# Mutating a nanobody against UPF0102 protein E6Q06_03915

The target is UPF0102 protein E6Q06_03915 from a Candidatus Moranbacteria bacterium.

Target sequence: MWNSADIGRAGEDAAAKHLTAHGYRIRERNYANIRGIRLGEIDIVAERKGEIVFVEVKAVFLDSGKESRLPEWQVNRSKLRKMEKAAGAYLKERKIEDRDYSFDVVAVTFRPGKEPEIRHLDHVFFS

Starting nanobody, numbered sequentially along the chain: QVQLQESGGGLVQAGGSLRLSCAASGNFDSNIGMGWYRQAPGKEREFVAAIKADGNTKYADSVKGRFTISRDNAKNTVYLQMNSLKPEDTAVYYCASNGLGYWGQGTQVTVSS

All structures and binding outcomes here are computed predictions, not measurements.

## Step 1: G99→S

Q: With the starting nanobody as the reference, what does serine do at CDR3 position 99?

A: Predicted affinity rises. Glycine forms backbone hydrogen bonds with target V75 and V124, whereas serine packs against V124 and F125 and hydrogen-bonds to the F125 backbone. Binder Y37, F47 and W103 also gain contacts, suggesting a closer fit around the target's C-terminal tail. This becomes the reference.

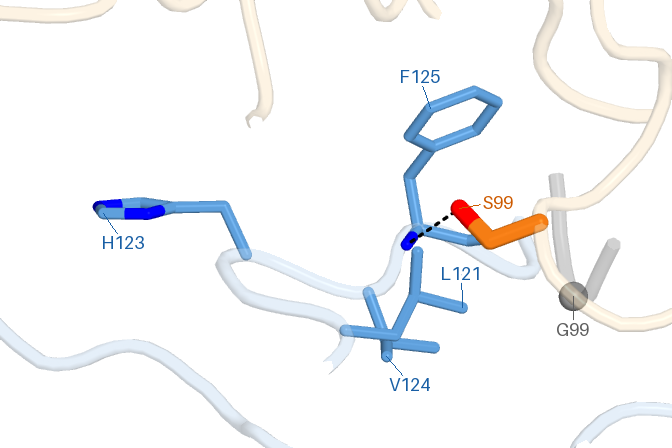
G99→S near target V124 and F125, with the old side chain gray, the new one orange and target residues blue. Each close-up shows one of several predicted models, with close polar atoms joined by dashes; the discussion ignores those that don't recur across predictions.

## Step 2: G35→P/S99→R/L100→F

Q: What happens with proline in CDR1 and two larger residues in CDR3?

A: The variant ranks far lower. In the reference, binder G35 grazes target F125, S99 holds the tail's backbone, and L100 rests against target V75, L80 and V124. Crowding is plausible, but the variant cannot be placed reliably and no single mutation can be blamed.

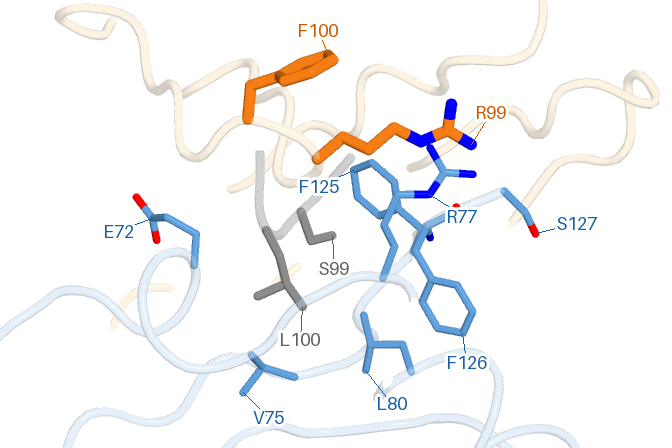
S99→R and L100→F near target V75, L80 and F125.

## Step 3: G35→P/A50→V/S99→L

Q: How does the same proline fare with more hydrophobic residues at binder positions 50 and 99?

A: Predicted affinity falls sharply. All three original residues touch target F125, so their replacements may leave its ring too little room. With no dependable model of the complex, that remains an inference.

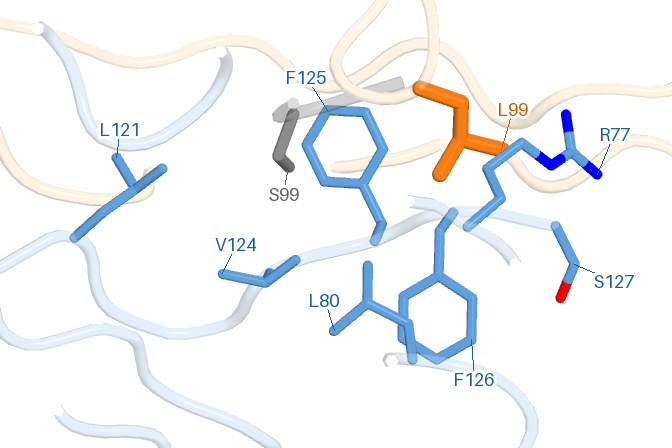
S99→L near target V124 and F125.

## Step 4: L100→K

Q: What follows when lysine replaces the CDR3 leucine?

A: This is predicted to destabilize the complex greatly. Leucine suits the nonpolar patch of target V75, L80 and V124. The variant's position is uncertain, but burying a charge there would probably be costly.

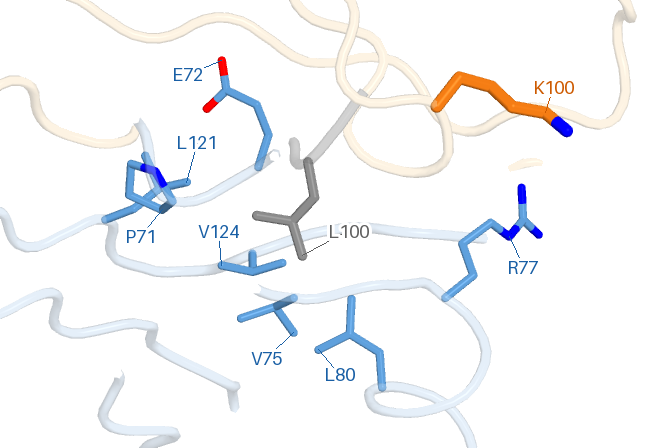
L100→K near target V75, L80 and V124.

## Step 5: G35→Y

Q: What is the effect of an aromatic ring at CDR1 position 35?

A: It is expected to hurt badly. No trustworthy binding arrangement emerges. Glycine's light contact with target F125 may mark space that the target's ring needs, and that tyrosine would fill.

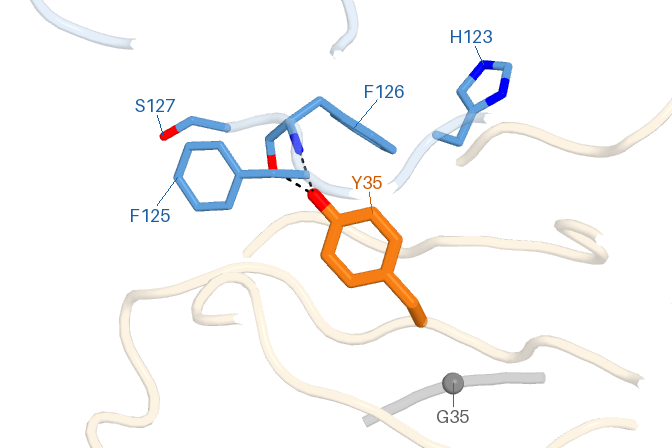
G35→Y near target H123, F125 and F126.

## Step 6: G33→N/A50→T/K52→T

Q: How do three polar, uncharged replacements in CDR1 and CDR2 compare?

A: The nanobody is predicted to bind far more weakly. In the reference, its G33 brushes target F125 and S127, A50 meets F125, and K52 lies against S127. The variant's contacts are unresolved, and the three effects cannot be separated.

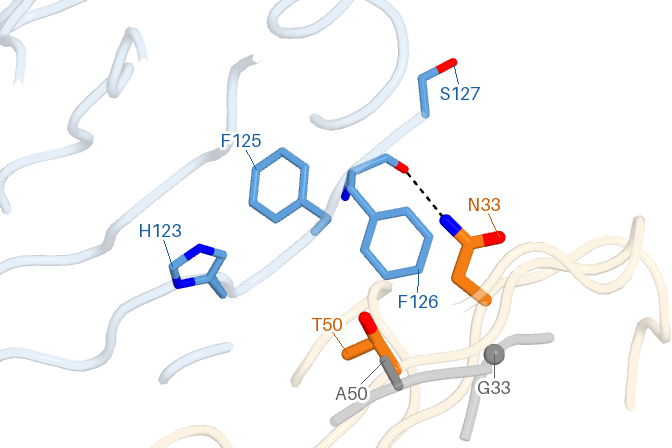
G33→N and A50→T near target F125 and S127.

## Step 7: S99→N

Q: What if binder position 99 stays polar but grows?

A: Predicted affinity falls. The model gives no firm placement, but asparagine may be too large to reproduce serine's close packing and hydrogen bonds at target V124 and F125.

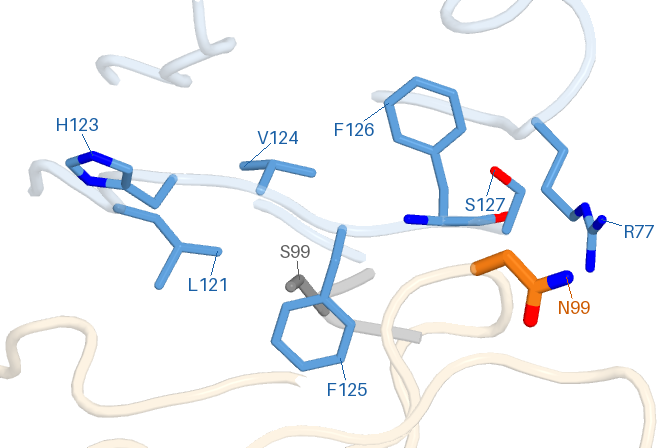
S99→N near target V124 and F125.

## Step 8: G33→L

Q: What does leucine do at CDR1 position 33?

A: The design ranks lower. Glycine only skims target F125 and S127, and a long, branched side chain may exceed the room available, although the modelled complex is too uncertain to show this. Steps 2 through 8 leave the reference unchanged.

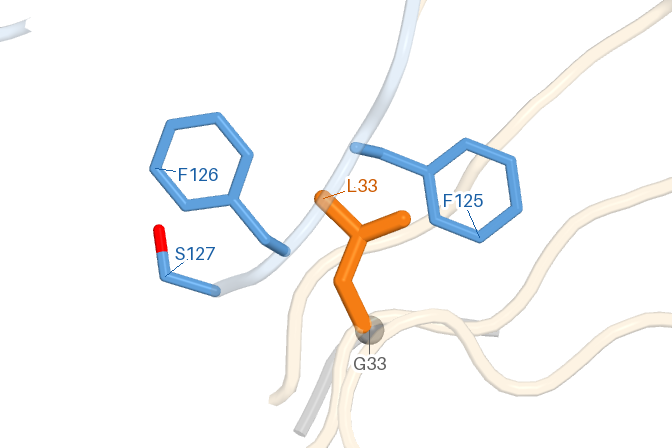
G33→L near target F125, F126 and S127.

## Step 9: I32→E

Q: What comes of exchanging a CDR1 isoleucine for glutamate?

A: The mutation is predicted to stabilize the complex. Isoleucine makes only glancing contact with target R77, while glutamate forms a salt bridge with it. Matching the arginine's positive charge is the likely benefit, and E32 joins S99 in the reference.

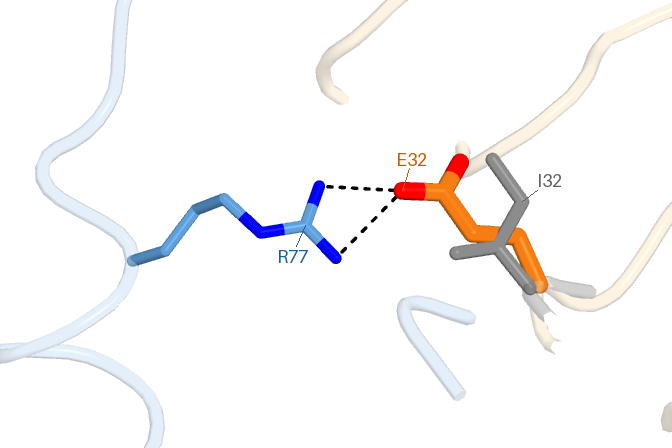
I32→E beside target R77.

## Step 10: E32→D/A50→S/N98→D

Q: How does the binder fare with aspartates at 32 and 98 and serine at 50?

A: It is predicted to bind more weakly. The shorter D32 loses the bridge to target R77 and just grazes S127. Binder D98 pairs with R77 instead and still contacts F126, S50 stays against F125, and binder D61 gains a bridge to target K49. The new pairs may not make up for the lost one, but no mutation is isolated here. The reference stands.

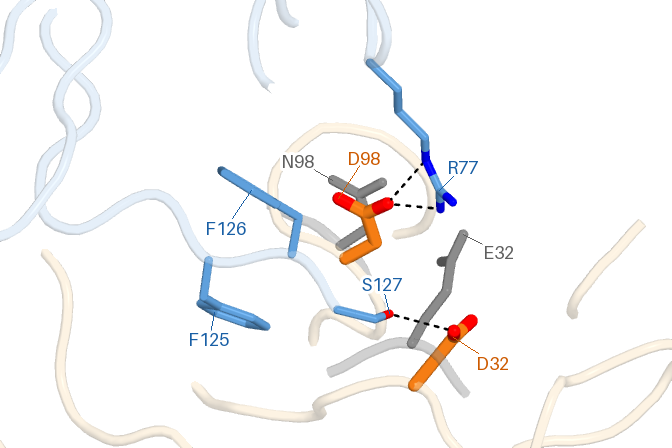
N98→D and E32→D near target R77, F126 and S127.

## Step 11: N31→I/E32→D/S99→G

Q: What results from two CDR1 mutations and a return to glycine at 99?

A: The combination is expected to hurt. Binder N31's faint contact with target S127 and E32's bridge to R77 both disappear. The nanobody shifts, G99 resumes its backbone bonds to target V75 and V124, and binder Y37 and F47 leave F125. Despite some new contacts elsewhere, this appears to undo both earlier gains, so it is not kept.

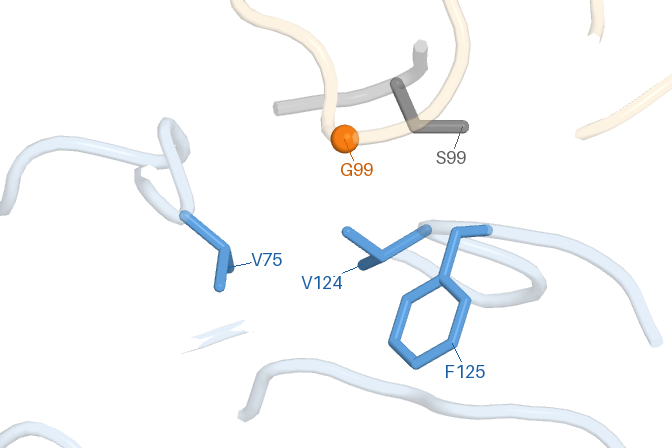
S99→G near target V75, V124 and F125.

## Step 12: G33→A/A50→S/K58→R

Q: What do three conservative mutations across CDR1 and CDR2 produce?

A: Predicted affinity rises. Binder A33 packs against target F125 and S127, which glycine only brushes, and S50 keeps alanine's contact with F125. Like lysine, R58 bridges to target E51 and hydrogen-bonds to the Y101 backbone, though it gives up packing on H123. Binder S99 also loses its packing against F125. The added methyl at 33 may fill a small gap, but the credit belongs to the set, and all three enter the reference.

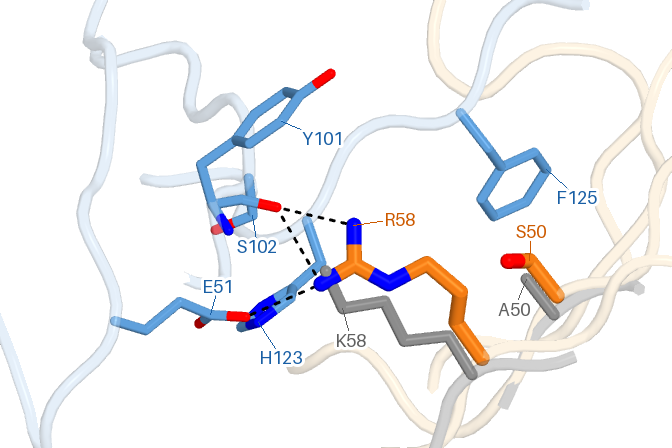
K58→R and A50→S near target E51, Y101 and F125.

## Step 13: N31→G

Q: What happens when CDR1 position 31 loses its side chain?

A: Predicted affinity is about unchanged. Neither residue keeps a lasting contact with the target, so there is probably little to lose. The reference retains N31.

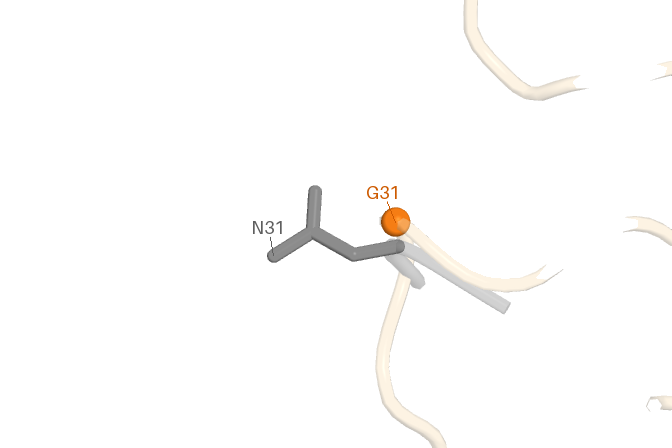
N31→G, with no target residue close enough to draw.

## Step 14: N98→D

Q: How does aspartate at CDR3 position 98 do on its own?

A: It ranks about level with the reference. Aspartate keeps the contact with target F126 and adds a salt bridge to R77. Binder N31 and A33 gain backbone hydrogen bonds to target S127, while K52 loses its contact there. A second acid may add little when binder E32 already serves R77. N98 stays.

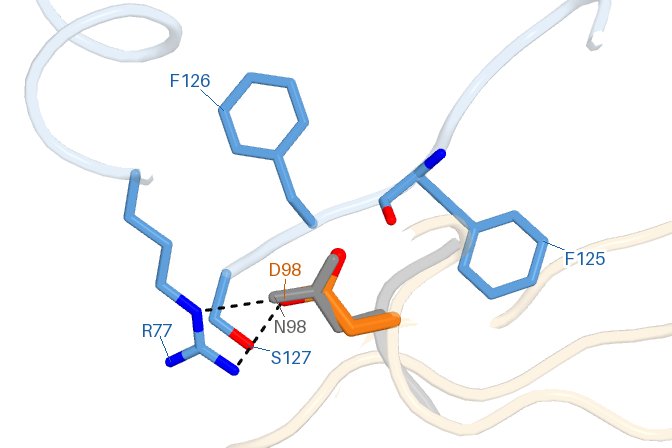
N98→D near target R77 and F126.

## Step 15: R58→Y

Q: What does tyrosine do in place of the CDR2 arginine?

A: The nanobody is predicted to bind more weakly. Both the salt bridge to target E51 and the hydrogen bond to the Y101 backbone vanish, and tyrosine finds no stable partner. This site seems to need a long, positive side chain, so R58 remains.

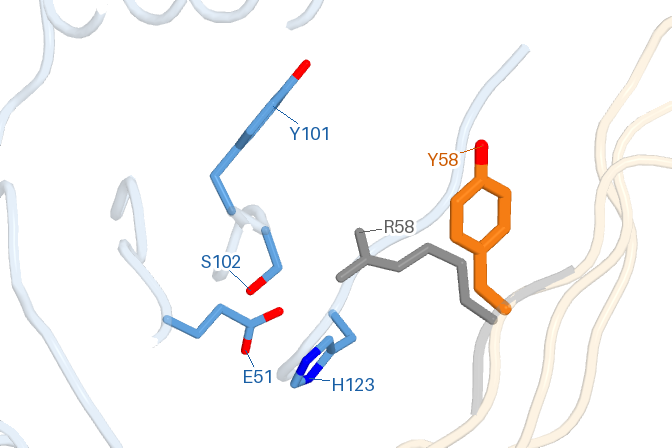
R58→Y near target E51 and Y101.

## Step 16: N98→L

Q: What about a hydrophobic residue at binder position 98?

A: It is expected to hurt. Leucine lies against target V124 and F125, whereas asparagine contacts F126. Binder A33 and W103 gain contacts, but A96 loses target F125, S99 loses V124 and K52 loses S127. Leucine may be displacing its neighbors from the tail, and the reference stands.

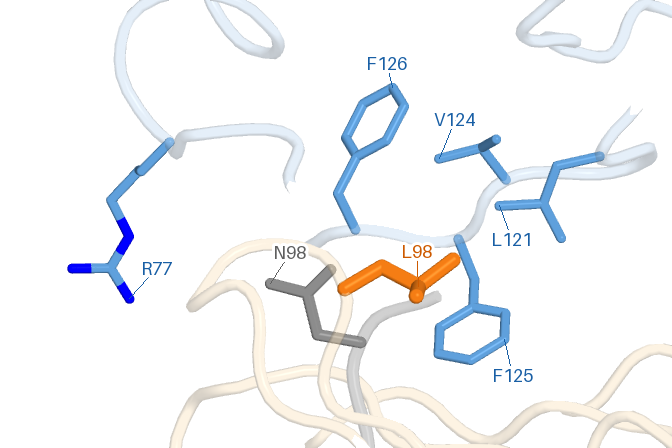
N98→L near target V124, F125 and F126.

## The final design

The best design comes from step 12 and carries I32→E/G33→A/A50→S/K58→R/G99→S. It ranks far higher than the starting nanobody, and its interface is predicted with moderate confidence.

Final sequence: QVQLQESGGGLVQAGGSLRLSCAASGNFDSNEAMGWYRQAPGKEREFVASIKADGNTRYADSVKGRFTISRDNAKNTVYLQMNSLKPEDTAVYYCASNSLGYWGQGTQVTVSS

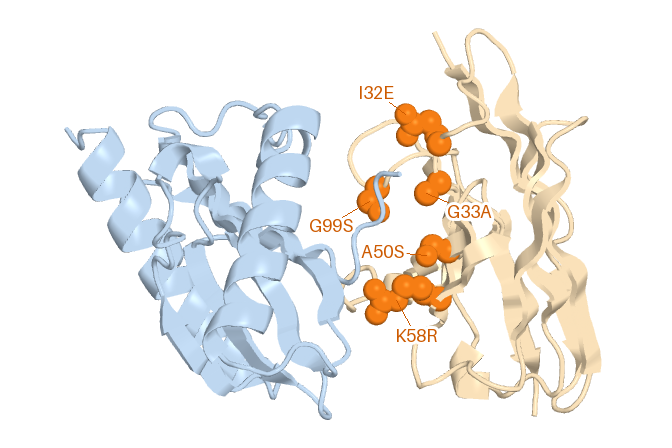
The whole final complex, with the target pale blue, the binder pale orange and side chains that differ from the start as orange spheres.

## What this target wants

The predictions favor a binder that cradles the target's tail, L121 through S127, especially F125. Framework Y37, F47 and W103 support that contact, although none is varied here. Around F125, small binder residues are favored: glycine at 35, serine at 99, and alanine at 33 with serine at 50, the last two supported only as part of a set.

Beside the tail, the predictions favor leucine at binder position 100 for target V75 and L80, glutamate at 32 for target R77, and arginine or lysine at 58 for target E51. Position 98 accepts asparagine or aspartate, and 31 tolerates glycine.

They disfavor bulky side chains at binder positions 33, 35 and 99, leucine at 98, lysine at 100 and losing the positive charge at 58. An extra salt bridge does not by itself guarantee higher predicted affinity.